Changing a nanobody against a Jiangella FCD domain-containing protein

The surface this nanobody covers on its target, an FCD domain-containing protein from Jiangella, is mostly helical and mixes hydrophobic side chains with charged ones, notably arginines. All structures and effects here come from a model's predictions of the interface, not from measurement.

Target: MSTPDALPHPLGTLFADILAARAERRRQAAQKVFDPGAQGAALRESLRALEAYAEALERRRWPVPRQIQQDIRLHRALCQVLRH

Starting nanobody: QVQLVESGGGLVQTGDSLRLSCAASGRLSRIFILGWFRQAPGKERELVAAIIVYNGRTYYADFAKGRFTISRDNAKNMLYLRMSSLKPEDTAVYYCAAINLGGPSSLSGLAVYWGQGTQVTVSS

In silico complex, binder last:
Amino acid sequence: MSTPDALPHPLGTLFADILAARAERRRQAAQKVFDPGAQGAALRESLRALEAYAEALERRRWPVPRQIQQDIRLHRALCQVLRH
Amino acid sequence: QVQLVESGGGLVQTGDSLRLSCAASGRLSRIFILGWFRQAPGKERELVAAIIVYNGRTYYADFAKGRFTISRDNAKNMLYLRMSSLKPEDTAVYYCAAINLGGPSSLSGLAVYWGQGTQVTVSS
């Protein structure tokens, strides 16, 4: 899915949160010292941002892109793995 | 960057056991989670079991607990899934997965490397 350039302001902000959470995960993964707590927190934040964006689309009765749906399912599974 | 090749699938009967293997190669140093997923006809791909690479902890989906065992051989870069007490509802294509949490600049940000899958069919 390409970046939606012309989103209404609330959706644009929510999409930017997805990108910010992704950037934080990449930053944490690049650290020399592995911090599993920080990695888990970053993954949870990515999930929150994805869910918020999908929920906003659903409230507008807009379709949630399949890639977003699949990303949410995968993030949920991985968050369950990392909670243990 | 990472290549995964599954093997060991086949046609078995209810109650049988089967061991799936996954040979991993390529740039494995940034892989955070190794796992098995499955996809039955008409259903979405779902997590079966996973290993957290840095500490070796395992995770199992509810349907897999008590019946399936995930393991790995670090020296050989092999991941295994031993399935016992197989049921017809376990029929699916099983995929090996290697997951890098800080992956490329795709929207998801997760770099998930998938194998081609191995078919497991459990007859009544």

Numbering runs sequentially along each chain, not by an antibody scheme. Each round alters the binder and is compared with the baseline, the best design so far.

Q: True or false: relative to the starting design, Tyr54Gly is predicted to favor binding.

A: True. In CDR2, Tyr54 lies against target Phe34 and Pro36. Glycine only grazes Phe34, but binder Ile52 now reaches it, so removing the ring may let the loop settle closer. The change joins the baseline.

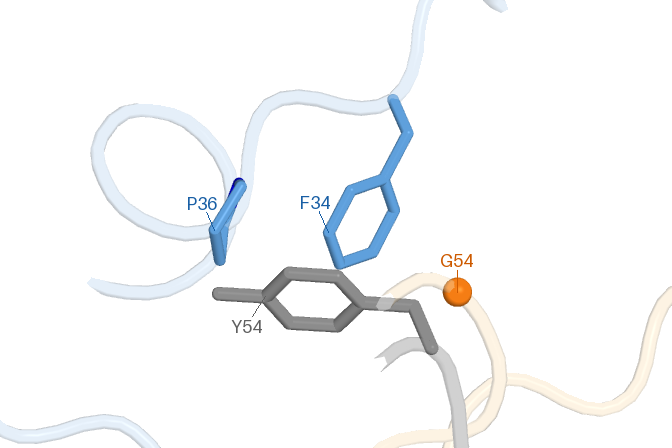
Tyr54Gly beside target Phe34 and Pro36, with the old side chain gray, the new one orange and target residues blue. Only one of the repeated predictions is pictured each time, with dashes for its possible hydrogen bonds; the discussion ignores those that don't recur across predictions.

Q: What is the net predicted effect of Leu110Trp on binding?

A: A large loss. In CDR3, Leu110 nestles among target Arg25, Leu74, His75 and Leu78. Tryptophan trades Arg25 for Leu43, while binder Ser106 loses its backbone hydrogen bond to target Arg22. The bulky ring probably displaces the loop.

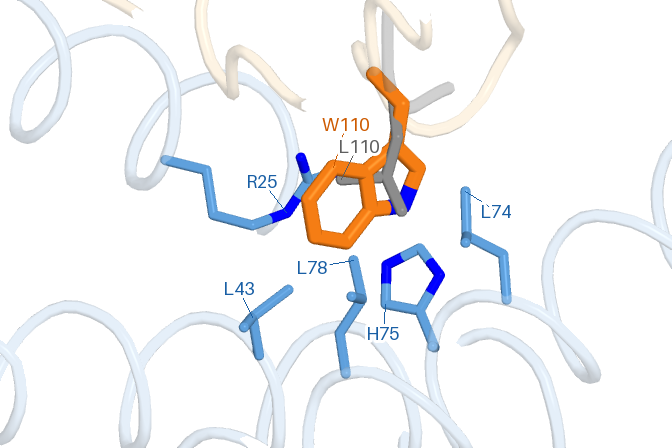
Leu110Trp with target Arg25, Leu43, Leu74, His75 and Leu78.

Q: Should I expect Ala50Leu to leave binding intact, or alter it?

A: Expect it to worsen. Ala50 in CDR2 touches target Val81, whereas leucine meets Ala77. Binder framework residues Phe37, Glu44 and Leu47 lose their packing against the target, suggesting that the longer side chain shifts the nanobody.

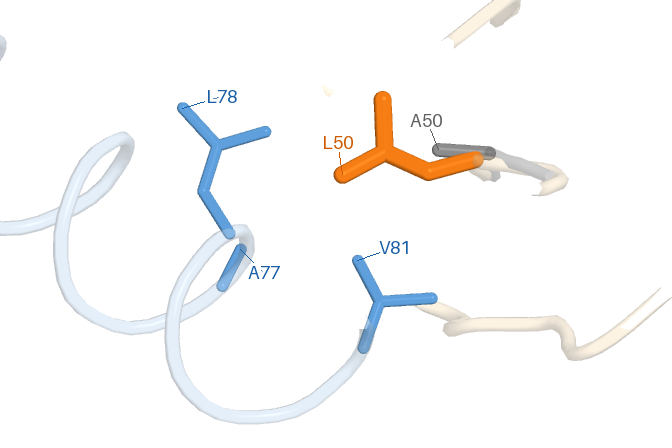
Ala50Leu near target Ala77, Leu78 and Val81, with the old binder laid onto the new pose.

Q: What happens to predicted binding if we go with Ile33Tyr?

A: It gets much weaker. Ile33 in CDR1 rests on target Leu82, and tyrosine adds Leu78 and Val81. The contacts do not explain the loss, though a large ring with a polar tip may fit this hydrophobic patch poorly.

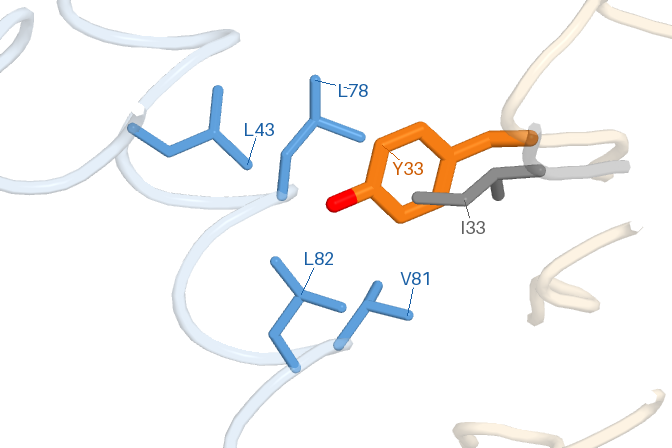
Ile33Tyr with target Leu43, Leu78, Val81 and Leu82.

Q: Will Ser105Tyr with Ser108Thr let the modelled binder engage the target more strongly?

A: No, less strongly. In CDR3, Ser105 makes a backbone hydrogen bond to target Arg22, while tyrosine finds no lasting partner. Thr108 keeps serine's bonds to target Arg25 and Asp71 and adds Phe15, Ile18, Leu50 and Ile68. The lost bond may outweigh that packing, but this round cannot separate the changes, and neither is kept.

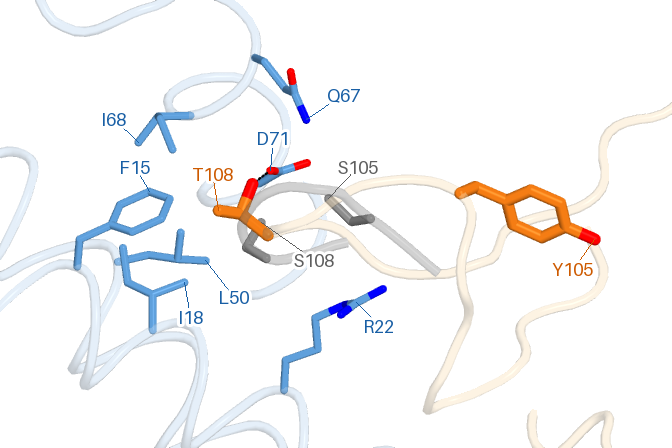
Ser105Tyr and Ser108Thr with target Phe15, Ile18, Arg22, Leu50, Ile68 and Asp71.

Q: True or false: Leu110Asp is predicted to favor binding.

A: False; it disfavors binding. Aspartate holds none of leucine's contacts, and hydrogen bonds from binder Ser106 to target Arg22 and binder Ser108 to target Asp71 disappear. A short, charged side chain seems ill suited to a pocket lined partly with leucines.

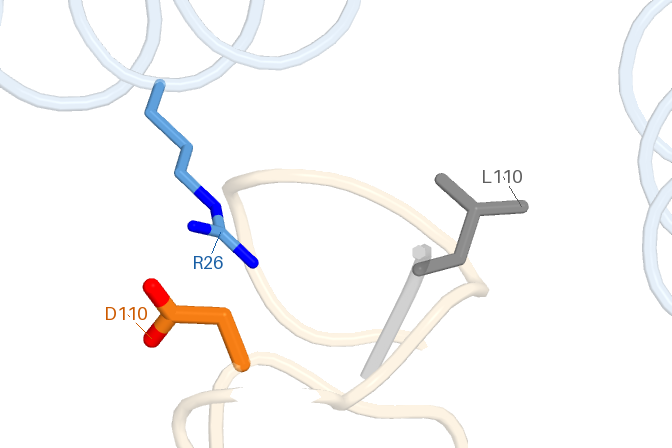
Leu110Asp near target Arg26, with the old binder laid onto the new pose.

Q: What is the net computed effect of Phe32Ser?

A: A gain in binding. Phe32 in CDR1 touches target Phe34, Gln39 and Leu82. Serine makes no lasting contact, but neighboring binder Ile33 gains target Val81, so shedding the ring may improve the fit nearby. The baseline takes this change.

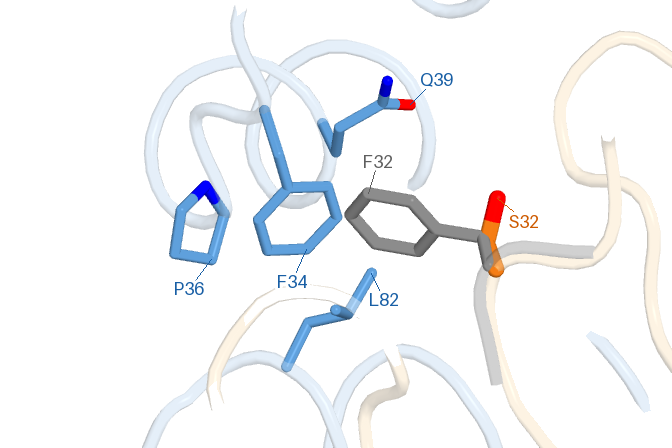
Phe32Ser with target Phe34, Pro36, Gln39 and Leu82.

Q: Should I expect Ala50Val to preserve binding, or alter it?

A: Expect it to worsen sharply. Valine only brushes target Val81, alanine's partner. Binder Ile33 loses target Val81 and Leu82, and binder Ile52 loses Val81. As with leucine, there seems too little room, and branching next to the backbone may be especially awkward.

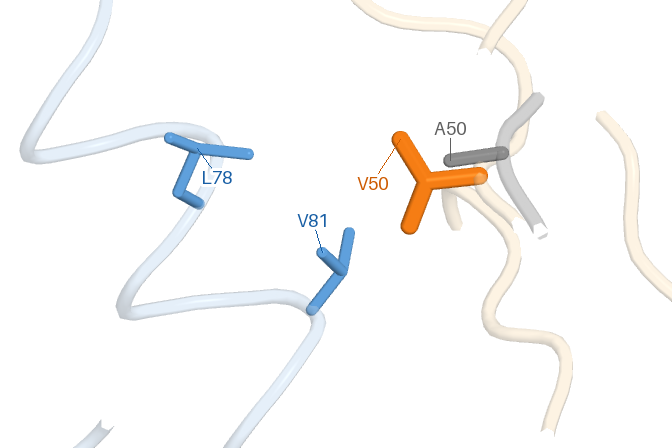
Ala50Val beside target Leu78 and Val81.

Q: What happens to predicted binding with Arg30Asn?

A: It stays roughly the same. Neither side chain holds a contact with the target from this CDR1 position, which probably explains the tolerance. The baseline keeps arginine.

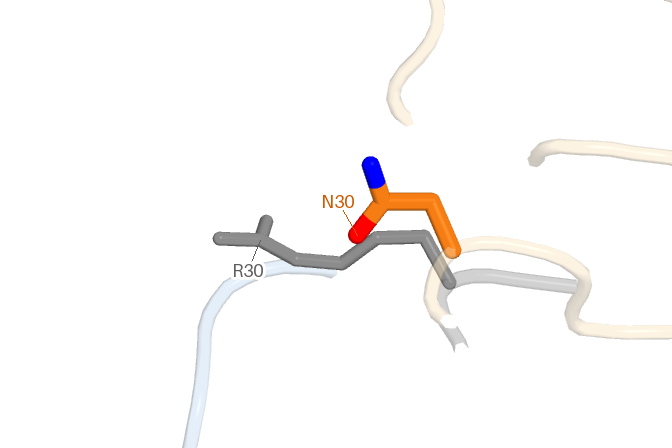
Arg30Asn, with no target residue close enough to draw.

Q: Will Asn100Asp with Ser108Thr give stronger predicted binding?

A: Yes, stronger. Position 100 in CDR3 has no lasting target contact either way. In this baseline Ser108 only skims target Arg25, Asp71 and His75, whereas threonine hydrogen-bonds to Asp71 and sits against Phe15, Leu50 and Ile68. Binder Leu107 also gains target Leu19, and binder Leu110 gains target Leu43. Threonine's added methyl is a plausible cause, though this round alone cannot assign credit. Both changes enter the baseline.

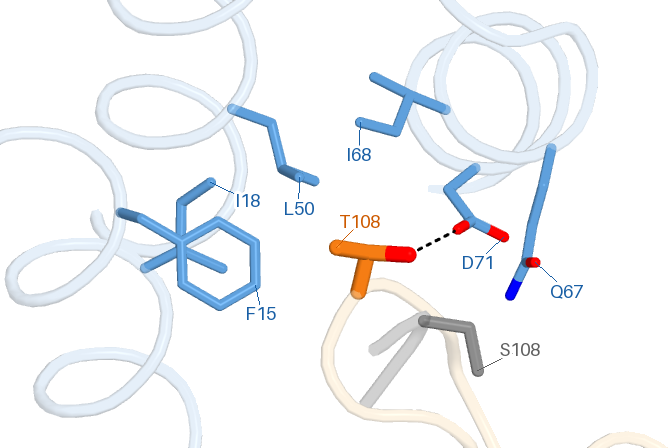
Ser108Thr with target Phe15, Ile18, Leu50, Gln67, Ile68 and Asp71.

Q: True or false: Leu110Gln is predicted to favor binding.

A: False; it strongly disfavors binding. Glutamine stays against target Arg25 and His75, even hydrogen-bonding to the latter, but gives up Leu43 and Leu74. Binder Gly102 and Ser105 lose their backbone bonds to target Arg26 and Arg22. A polar bond apparently cannot replace the hydrophobic fit.

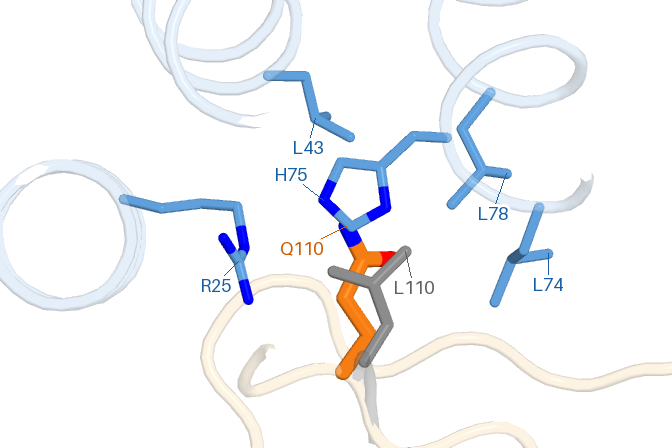
Leu110Gln with target Arg25, Leu43, Leu74, His75 and Leu78.

Q: What is the net modelled effect of Gly103Lys with Gly109Glu?

A: A large loss in binding. These CDR3 glycines lightly touch the target, Gly103 at Arg26 and Gly109 at Arg25, Asp71 and His75. Lysine finds no partner. Glutamate hydrogen-bonds to target Gln67 and, through the backbone, to Asp71, but brings its negative charge close to that aspartate. Repulsion or lost glycine flexibility could be responsible, and neither change is tested alone.

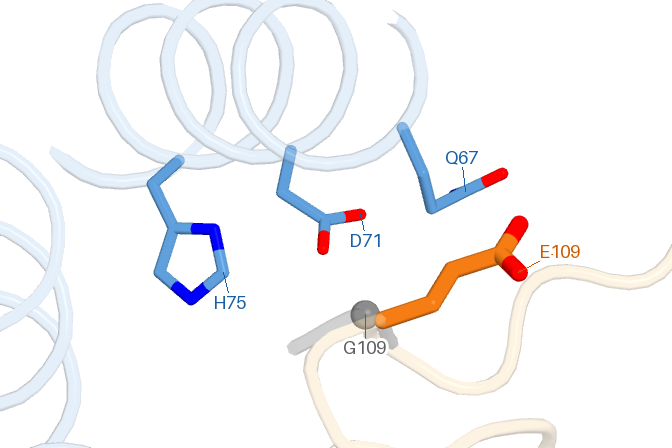
Gly109Glu with target Gln67, Asp71 and His75.

Q: Should I expect Gly102Asn with Leu110Arg to leave binding intact?

A: No, expect it to be much weaker. Asn102 in CDR3 touches target Ala29 but lacks glycine's backbone bond to Arg26. Arg110 forms a salt bridge with target Asp71, yet of leucine's partners it retains only Leu74. Poorer filling of the pocket would match the earlier rounds, although Asn102 may share the blame.

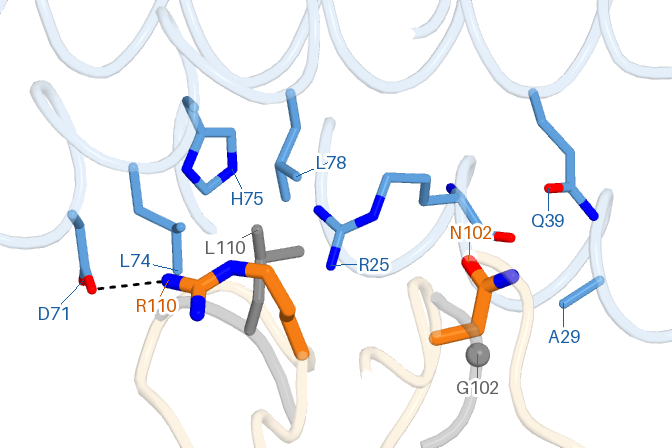
Gly102Asn and Leu110Arg with target Arg25, Ala29, Asp71, Leu74, His75 and Leu78.

Q: What happens to predicted binding if we choose Ser105Thr?

A: It weakens. Serine's backbone bond to target Arg22 fades to a glancing touch, although binder Leu107 picks up such a bond. Tyrosine also lost it, so this position may need a small side chain to keep the loop's shape.

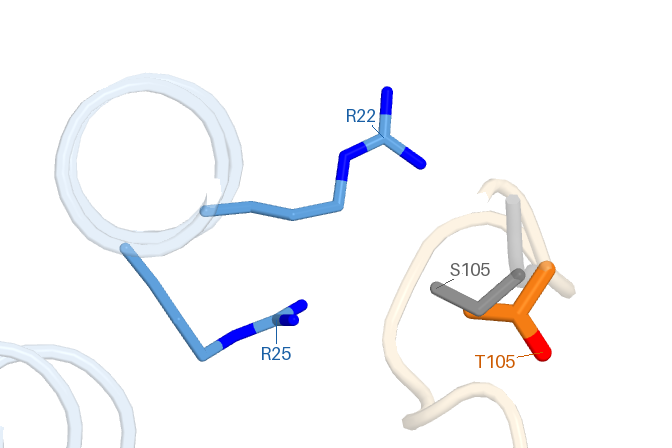
Ser105Thr beside target Arg22 and Arg25.

Q: Will Leu110Ile let the modelled binder hold the target more strongly?

A: No, far less strongly. Isoleucine keeps target Arg25, Leu74 and His75 and swaps Leu43 for Leu78, while binder Gly102 and Ser105 lose their backbone bonds to target Arg26 and Arg22. Since even an isomer costs so much, leucine's shape seems to matter along with its hydrophobicity.

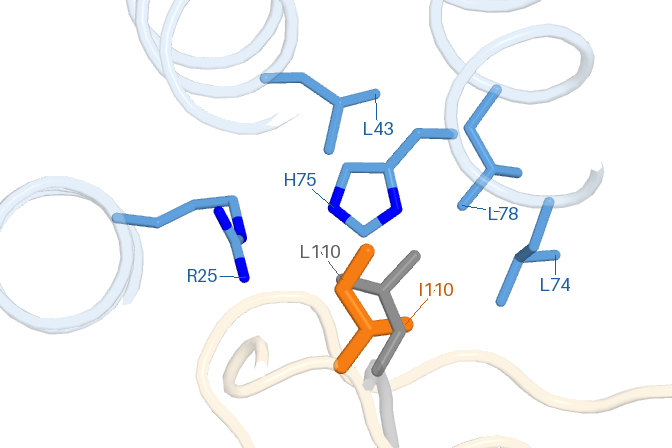
Leu110Ile with target Arg25, Leu43, Leu74, His75 and Leu78.

Q: True or false: Ala50Gly is predicted to favor binding.

A: False; binding is about the same. Glycine has only slight contact with target Val81, but binder Leu47 reaches that residue and binder Ile33 gains target Leu78, perhaps compensating for the missing methyl. Alanine stays in the baseline.

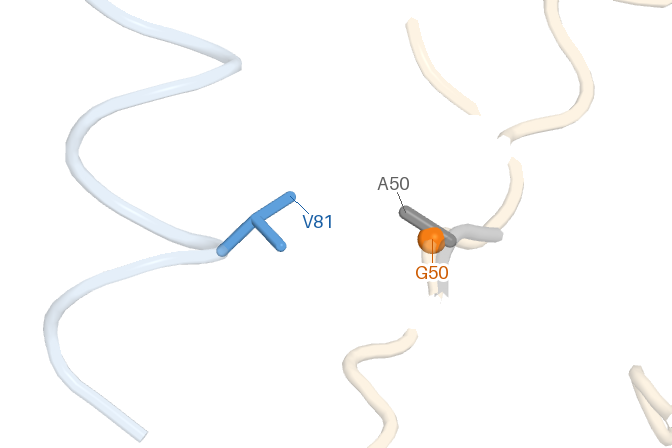
Ala50Gly beside target Val81.

Q: What is the net predicted effect of Thr108Ser?

A: A large loss in binding. Serine keeps the hydrogen bond to target Asp71 but loses Phe15, Leu50 and Ile68, and binder Ser105 lets go of target Arg22. This reversal isolates threonine's methyl as important in the baseline, probably because it fills a hydrophobic niche. It says nothing about Asp100's own effect.

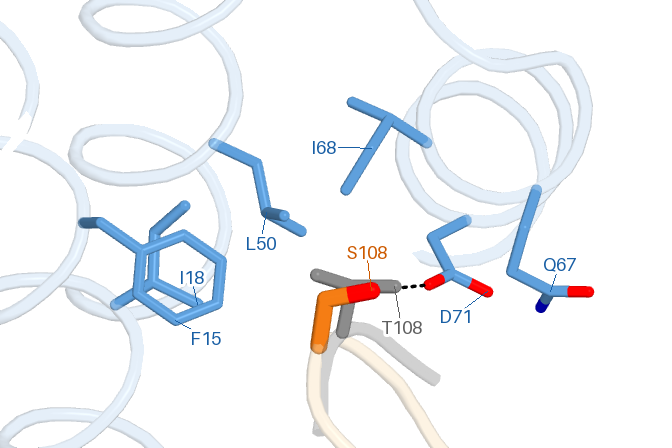
Thr108Ser with target Phe15, Ile18, Leu50, Gln67, Ile68 and Asp71.

The best design overall carries Phe32Ser, Tyr54Gly, Asn100Asp and Ser108Thr. It is predicted to bind far better than the start, with a confidently modelled interface.

Final nanobody: QVQLVESGGGLVQTGDSLRLSCAASGRLSRISILGWFRQAPGKERELVAAIIVGNGRTYYADFAKGRFTISRDNAKNMLYLRMSSLKPEDTAVYYCAAIDLGGPSSLTGLAVYWGQGTQVTVSS

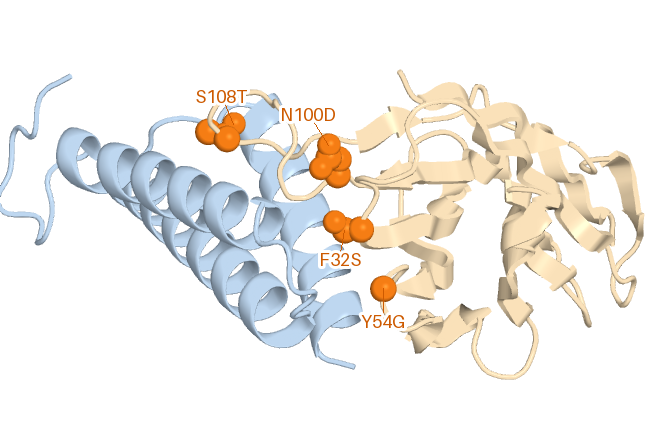
The final complex, with the target pale blue, the binder pale orange and side chains that differ from the start as orange spheres.

For this target, the predictions favor a closely fitted CDR3. Binder position 110 calls for leucine, set among target Arg25, Leu43, Leu74 and His75. Position 108 calls for threonine, whose hydroxyl can bond to target Asp71 while its methyl meets the hydrophobic niche. Gly102 and Ser105 support backbone bonds to target Arg26 and Arg22.

Around target Val81 and Leu82, the favored binder has Ile33, the untested Ile52, and alanine or glycine at 50. Small residues do better than aromatic ones at 32 and 54. Binder framework residues Phe37, Leu47 and Glu44, also untested, meet target Leu74, Ala77, and Arg66 and Arg73, respectively.

The predictions argue against extra bulk at binder positions 33, 50 and 105, against every replacement tried for Leu110, and probably against a negative charge beside target Asp71.